# Minibinder substitutions against a Streptomyces monooxygenase

Target, a Streptomyces monooxygenase: MIVMVNTFTLRPDTTAEQFEALFDKVSDLALDHPGYIDHTFVRDQGDPTRYFNVARWENGEEYQNFMKMDAHTAFFPEVIAITEVRPALYEVELEFDESAA

Starting minibinder: LELKFPNAGYVYIFRDMDGNLRLVAVKIDDATDEEVEELIEQAKELVKEYPDAIVVLFLEDGSFIKIFLDNGEIEVTYN

Folding the sequences together gives this model.
């Protein structure tokens, strides 16, 4: 399992509504994609120009296949026009399993 | 990384935490077909060196070219 963390900072003339609508369209591509588990999209309470998305994928290959999709690629110019994106990819080191507790 | 993009409107580079190159996105402005082809050849060399990388060349008409490895083979796609 891998975790993808994207940090977004809105550019000065971008509204939250504009970006949230765009992100919703992009995330819809992932919902039924093989290997998609879930995501959590949040806005920084201390800085309303910042958002984080934490997405879980079964493995790096399925995530990379999503990154290769033309429909996903086509959104990239729109996303970078209105935000600064800082992506980070993580491997899971520790996970608490309620069934083990 | 020694990609030369003299006509680029922007260059975006994503590396994971281990430094592995994952994405190179370049907006190409005012380039001839020959200049684009040369960039494609450079992108092919890059993905051989960084097999997890995707290179995307965004053209002025809104189309894009992607270069990546698929099952060890270089793929070049046009959209």

The structures and binding effects described here came from computational prediction, so they are plausible estimates and none was measured.

## 1. D52E/F68L

The starting binder served as the template, the best design so far. D52E lengthened an acidic loop residue, and F68L replaced an aromatic ring on strand 4. The template had no reliable placement on the target, so neither old residue had known contacts.

The design underperformed in silico. It could not be placed reliably either, which left no structural explanation.

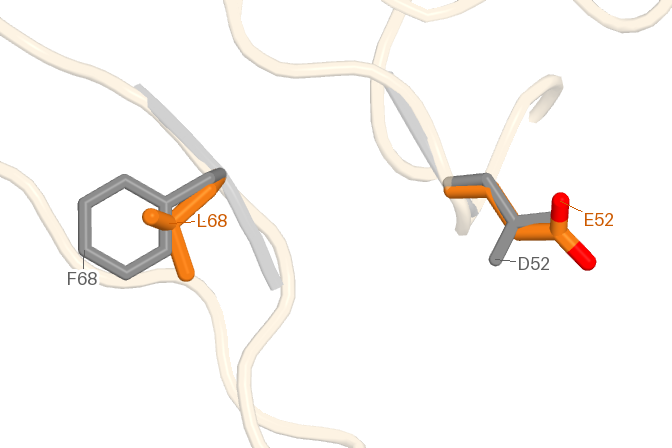
D52E/F68L, with no target residue near enough to draw; close-ups show old side chains in gray, new ones in orange and target residues in blue. Here and below, any dashes link polar atoms that lie close in one sampled model; some don't hold up in repeat predictions, and the text doesn't count them.

## 2. F64R/N79A

F64R put a positive charge on the binder's strand 4, and N79A trimmed its C-terminal residue. Neither Phe64 nor Asn79 had an established partner.

Predicted affinity fell. The binding mode remained uncertain, and the two substitutions could not be judged separately.

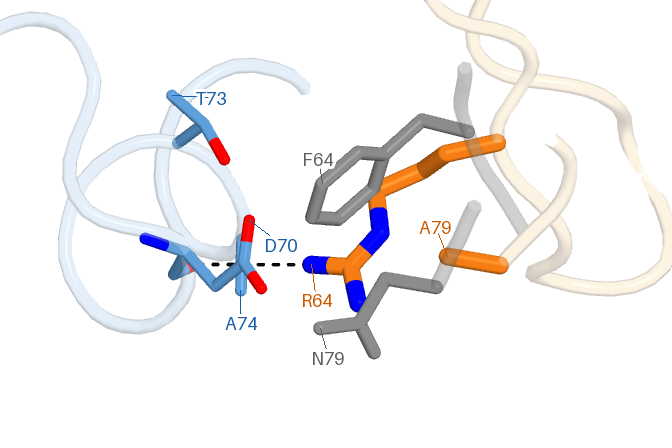
F64R/N79A beside target Asp70, Thr73 and Ala74.

## 3. F14D/T77S

Binder Phe14, on strand 1, became aspartate, while Thr77, on strand 5, lost a methyl group. Their contacts in the template were unknown.

This pair was predicted to diminish binding, and no dependable complex emerged. Both substitutions removed nonpolar surface from strands, which may have been unhelpful.

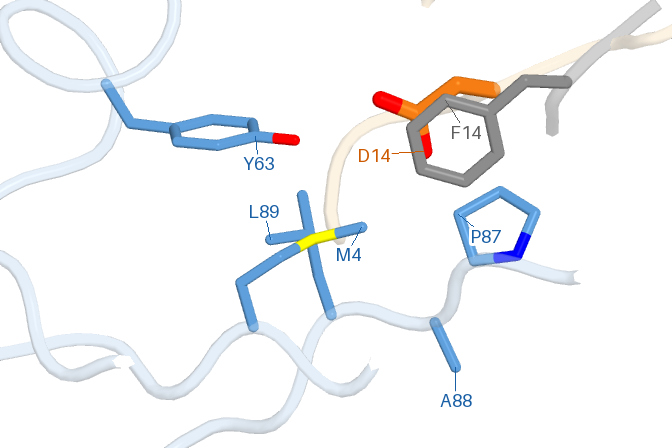
F14D with target Met4, Tyr63, Pro87, Ala88 and Leu89.

## 4. F14Y/N79D

Here binder Phe14 kept its ring and gained a hydroxyl, and Asn79 became acidic. Neither had defined contacts beforehand.

The result was expected to be a weaker binder. Its position on the target stayed unresolved, so the cause was unclear.

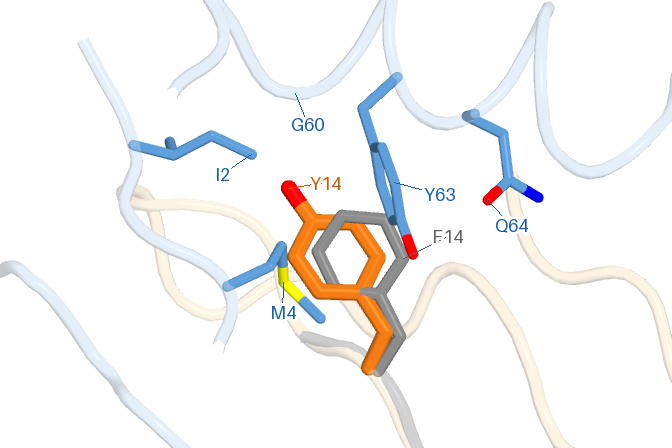
F14Y with target Ile2, Met4, Gly60, Tyr63 and Gln64.

## 5. Y12D/F64L

The binder's Tyr12, on strand 1, became aspartate and its Phe64 became leucine, removing rings that had no assigned partners.

The design underperformed the template in silico. Without a trustworthy complex, no contact could be held responsible.

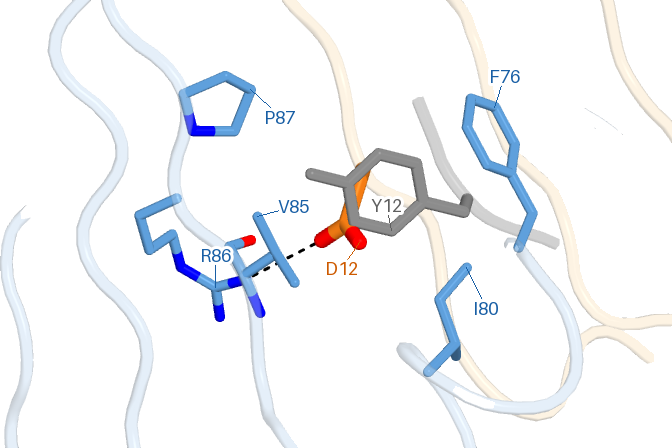
Y12D with target Phe76, Ile80, Val85, Arg86 and Pro87.

## 6. F14I/F58Y

F14I placed a branched aliphatic side chain on the binder's strand 1, and F58Y added a hydroxyl on strand 3. Neither phenylalanine had known target contacts.

The modelled interface improved, and this design became the template. The binder now had a defined position, with its Ile14 against Pro87 on a target strand. Its Tyr58 lay against Thr73, Phe76 and Pro77 in a helical stretch of the target and hydrogen-bonded to the Thr73 backbone.

Isoleucine suits both a strand and a nonpolar partner such as proline, while tyrosine can pack and make a polar link at once. Either substitution, or both, could have settled the binder.

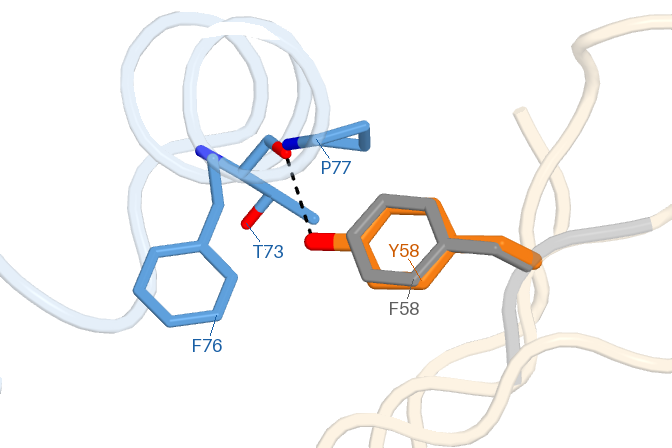
F58Y with target Thr73, Phe76 and Pro77.

## 7. F64Y/F68L

Both substitutions lay on strand 4 of the new template. Binder Phe64 had rested on target Asp70, Thr73 and Ala74, and binder Phe68 on target Lys68.

Predicted affinity fell, and the binder's placement became uncertain again. The added hydroxyl may have fitted poorly, or leucine may have covered the lysine's aliphatic chain less well than a ring.

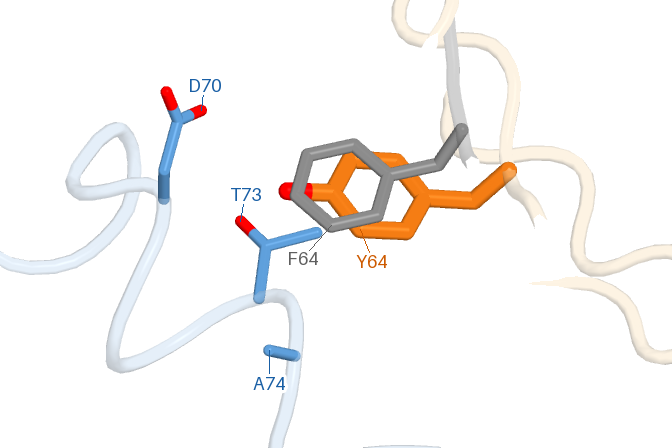
F64Y with target Asp70, Thr73 and Ala74.

## 8. F64R

This time arginine alone replaced binder Phe64, the ring covering target Asp70, Thr73 and Ala74.

The substitution was predicted to diminish binding. No reliable complex remained, although the nearby aspartate offered a complementary charge. The patch probably needed a flat, nonpolar cover more than a charge partner.

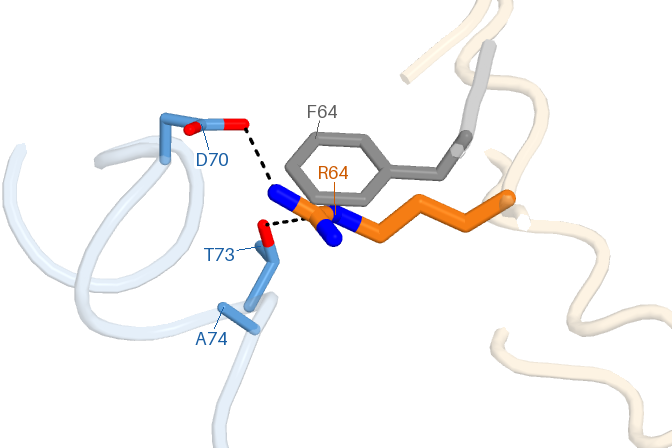
F64R with target Asp70, Thr73 and Ala74.

## 9. L23T

Binder Leu23, on strand 2, had packed against target Met67. L23T made that side chain shorter and more polar.

The design was expected to be a weaker binder and no longer had a well-defined position. Threonine plausibly lacked the reach to meet the target helix.

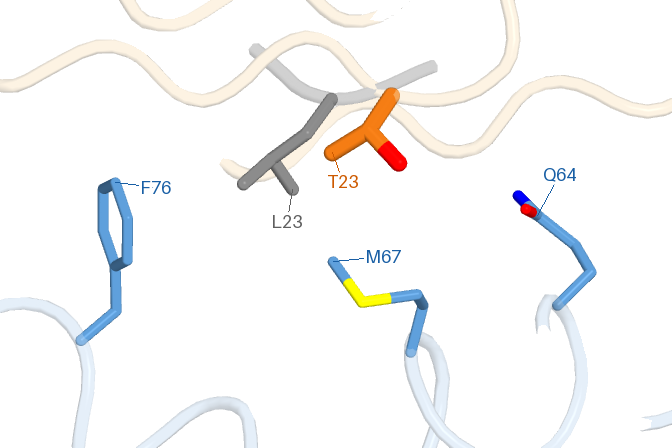
L23T with target Gln64, Met67 and Phe76.

## 10. M17H/R22S

Met17, in a binder loop, had touched target Tyr90, and Arg22, on binder strand 2, had lain against target Leu89. They became histidine and serine.

Predicted affinity was essentially unchanged, and the template was kept. The binder shifted, its His17 only grazing target Pro87 and its Ser22 finding no lasting partner. Binder Tyr12 also left target Val85, and the backbone hydrogen bond from binder Asp52 to target Gln64 disappeared. The contacts did not explain why these losses cost so little.

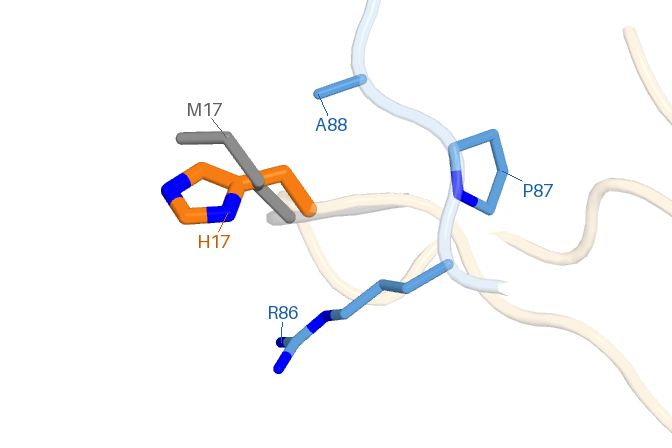
M17H with target Arg86, Pro87 and Ala88.

## 11. A53M

Binder Ala53 sat in a loop and made no consistent contact with the target. A53M gave it a long, flexible side chain.

The modelled interface deteriorated, and the binder could no longer be placed with confidence. No lost contact at this position accounted for that, although the extra bulk may have disturbed the binder's own loop.

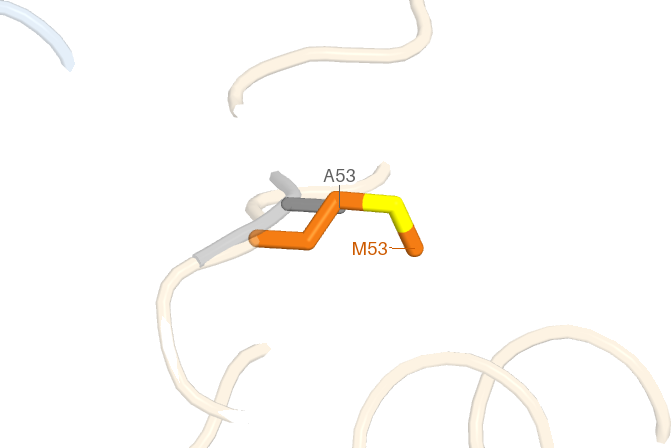
A53M, with no target residue near enough to draw.

## 12. M17N/L59F

M17N put a short amide in place of the binder methionine that touched target Tyr90. L59F enlarged a strand 3 residue with no regular target contact.

The design outperformed the template by a wide margin in silico and replaced it. Binder Asn17 formed a backbone-to-backbone hydrogen bond with target Pro87, packed against Ala88 and hydrogen-bonded to the Leu89 backbone. Binder Ile14 gained contact with target Phe76, while binder Tyr12 lost its packing on target Val85.

Asparagine is well suited to satisfying the exposed backbone of a strand, which the methionine and histidine had not done. That was an attractive explanation, but it was never isolated: binder Phe59 stayed clear of the target and could have helped through the fold.

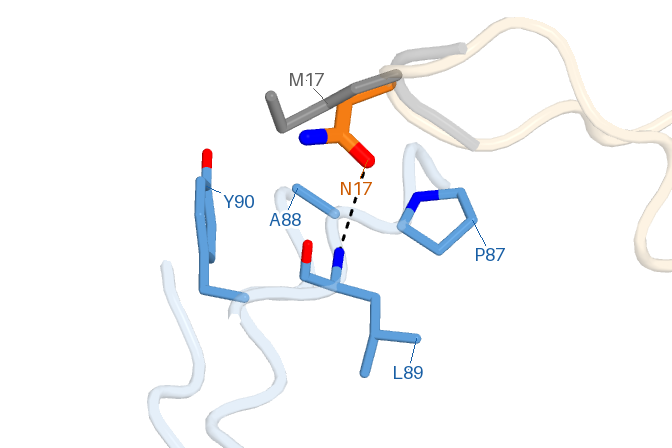
M17N with target Pro87, Ala88, Leu89 and Tyr90.

## 13. F64R

F64R was now made on the template carrying Asn17 and Phe59. Binder Phe64 still lay across target Asp70, Thr73 and Ala74.

Predicted affinity fell sharply. Binder Arg64 formed a salt bridge with target Asp70 and still touched Ala74, but it lost Thr73. That threonine also lost its packing with binder Val56 and its hydrogen bond with binder Lys66. An exposed ion pair was apparently poor compensation for the ring and the contacts around it.

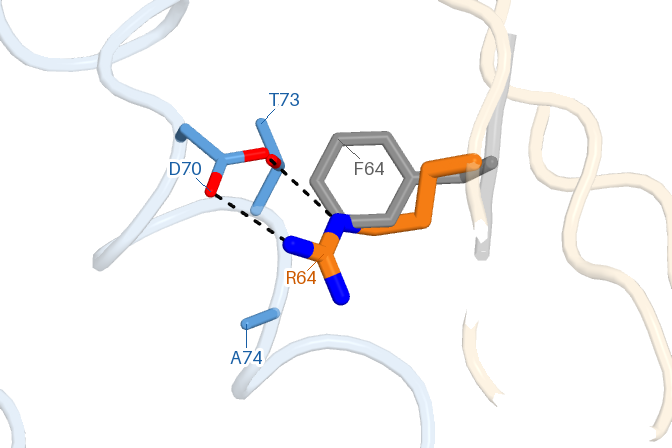
F64R with target Asp70, Thr73 and Ala74.

## 14. V56S/F64K

Binder Val56, on strand 3, had packed against target Thr73, which binder Phe64 also covered along with Asp70 and Ala74. They became serine and lysine.

This was expected to be a far weaker binder, and no credible placement survived. Stripping nonpolar cover from the target's Thr73 was a likely cause, though the share of each substitution was unknown.

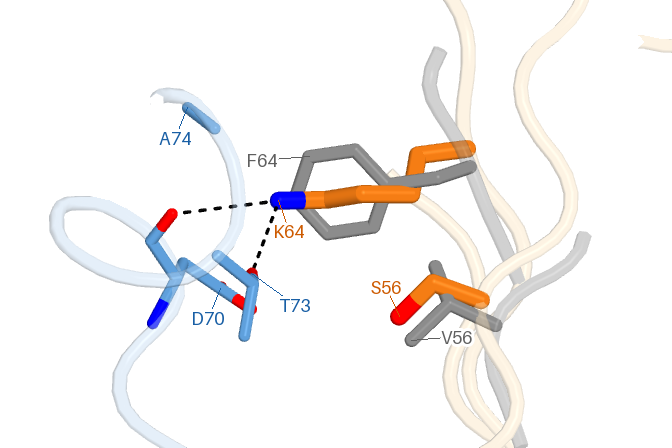
V56S/F64K with target Asp70, Thr73 and Ala74.

## 15. Y58F

In the template, binder Tyr58 packed on target Thr73 and Pro77 and hydrogen-bonded to the Thr73 backbone. Y58F removed only its hydroxyl.

The design underperformed in silico. Binder Phe58 contacted target Thr73, Phe76 and Pro77, but the hydrogen bond was gone, and the binder's Tyr12, Ile14 and Ala25 all lost touch with target Phe76. The hydroxyl therefore seemed to hold the ring in a position that let neighboring side chains pack.

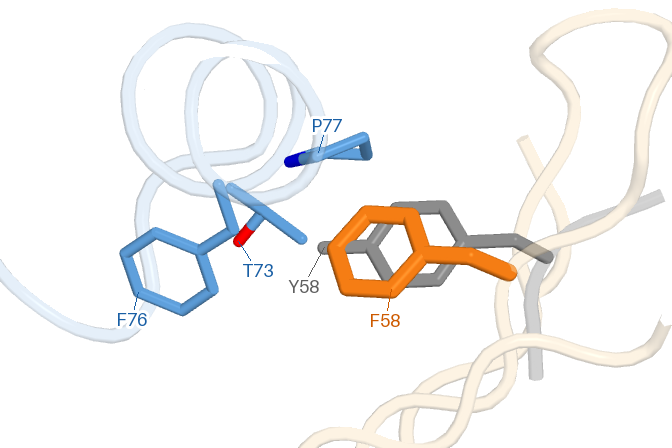
Y58F with target Thr73, Phe76 and Pro77.

## 16. L23R

In this template, binder Leu23 rested against target Phe76. L23R introduced a longer side chain with a charged tip.

The substitution was predicted to boost binding and was carried forward. Binder Arg23 kept the contact with target Phe76 and added a hydrogen bond to the Met67 backbone, although binder Lys66 lost its hydrogen bond to target Thr73. Unlike threonine, arginine was probably long enough to preserve the packing while reaching a backbone carbonyl.

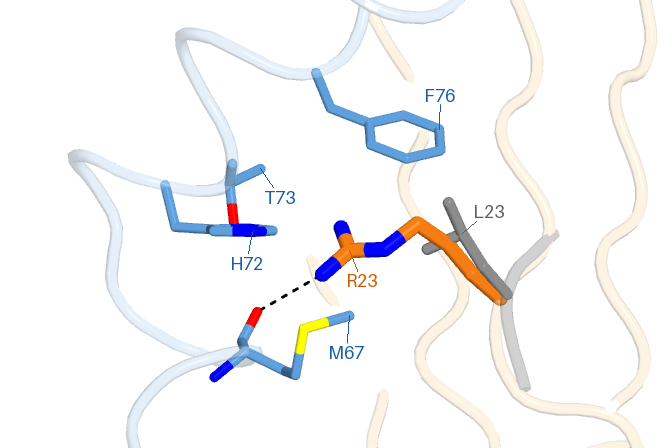
L23R with target Met67, His72, Thr73 and Phe76.

## What the target wants from a binder

Design 16, carrying F14I/M17N/L23R/F58Y/L59F, was the best overall. It had a confidently modelled interface and was expected to be a far stronger binder than the starting sequence.

Final minibinder: LELKFPNAGYVYIIRDNDGNLRRVAVKIDDATDEEVEELIEQAKELVKEYPDAIVVLYFEDGSFIKIFLDNGEIEVTYN

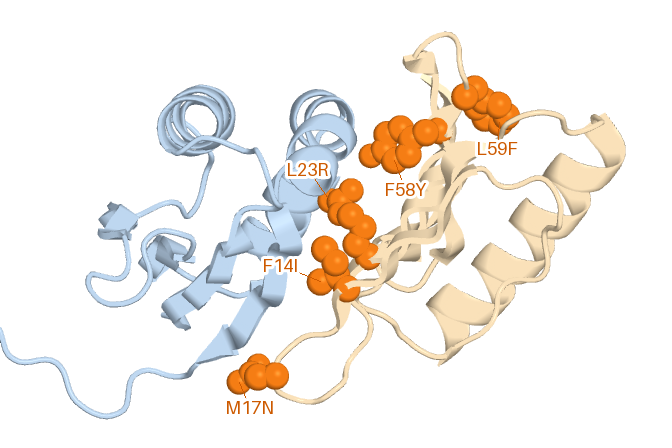
The final complex, with the target in pale blue, the binder in pale orange and side chains that differ from the start as orange spheres.

The predictions favored nonpolar packing on the target's helical surface. Target Phe76 was surrounded by binder Tyr12, Ile14, Arg23 and Ala25, and target Thr73 was covered by binder Val56, Tyr58, Phe64 and Lys66. Binder position 64 did best as phenylalanine, and every design that replaced it fared worse. Target Asp70 was instead served by a salt bridge from binder Lys66 and a hydrogen bond from binder Asn79, neither tested alone.

They also favored polar groups that reached the target's backbone. Single substitutions supported tyrosine at binder position 58, bonding to target Thr73, and arginine at position 23, bonding to target Met67. Along the target strand from Pro87 to Leu89, the preferred binder had a branched nonpolar residue at 14 and asparagine at 17, although each arrived with another substitution.

The changes to avoid, by these predictions, were trading the ring at binder position 64 for a charge, removing the hydroxyl at 58, shortening the side chain at 23 and putting methionine in the loop at 53.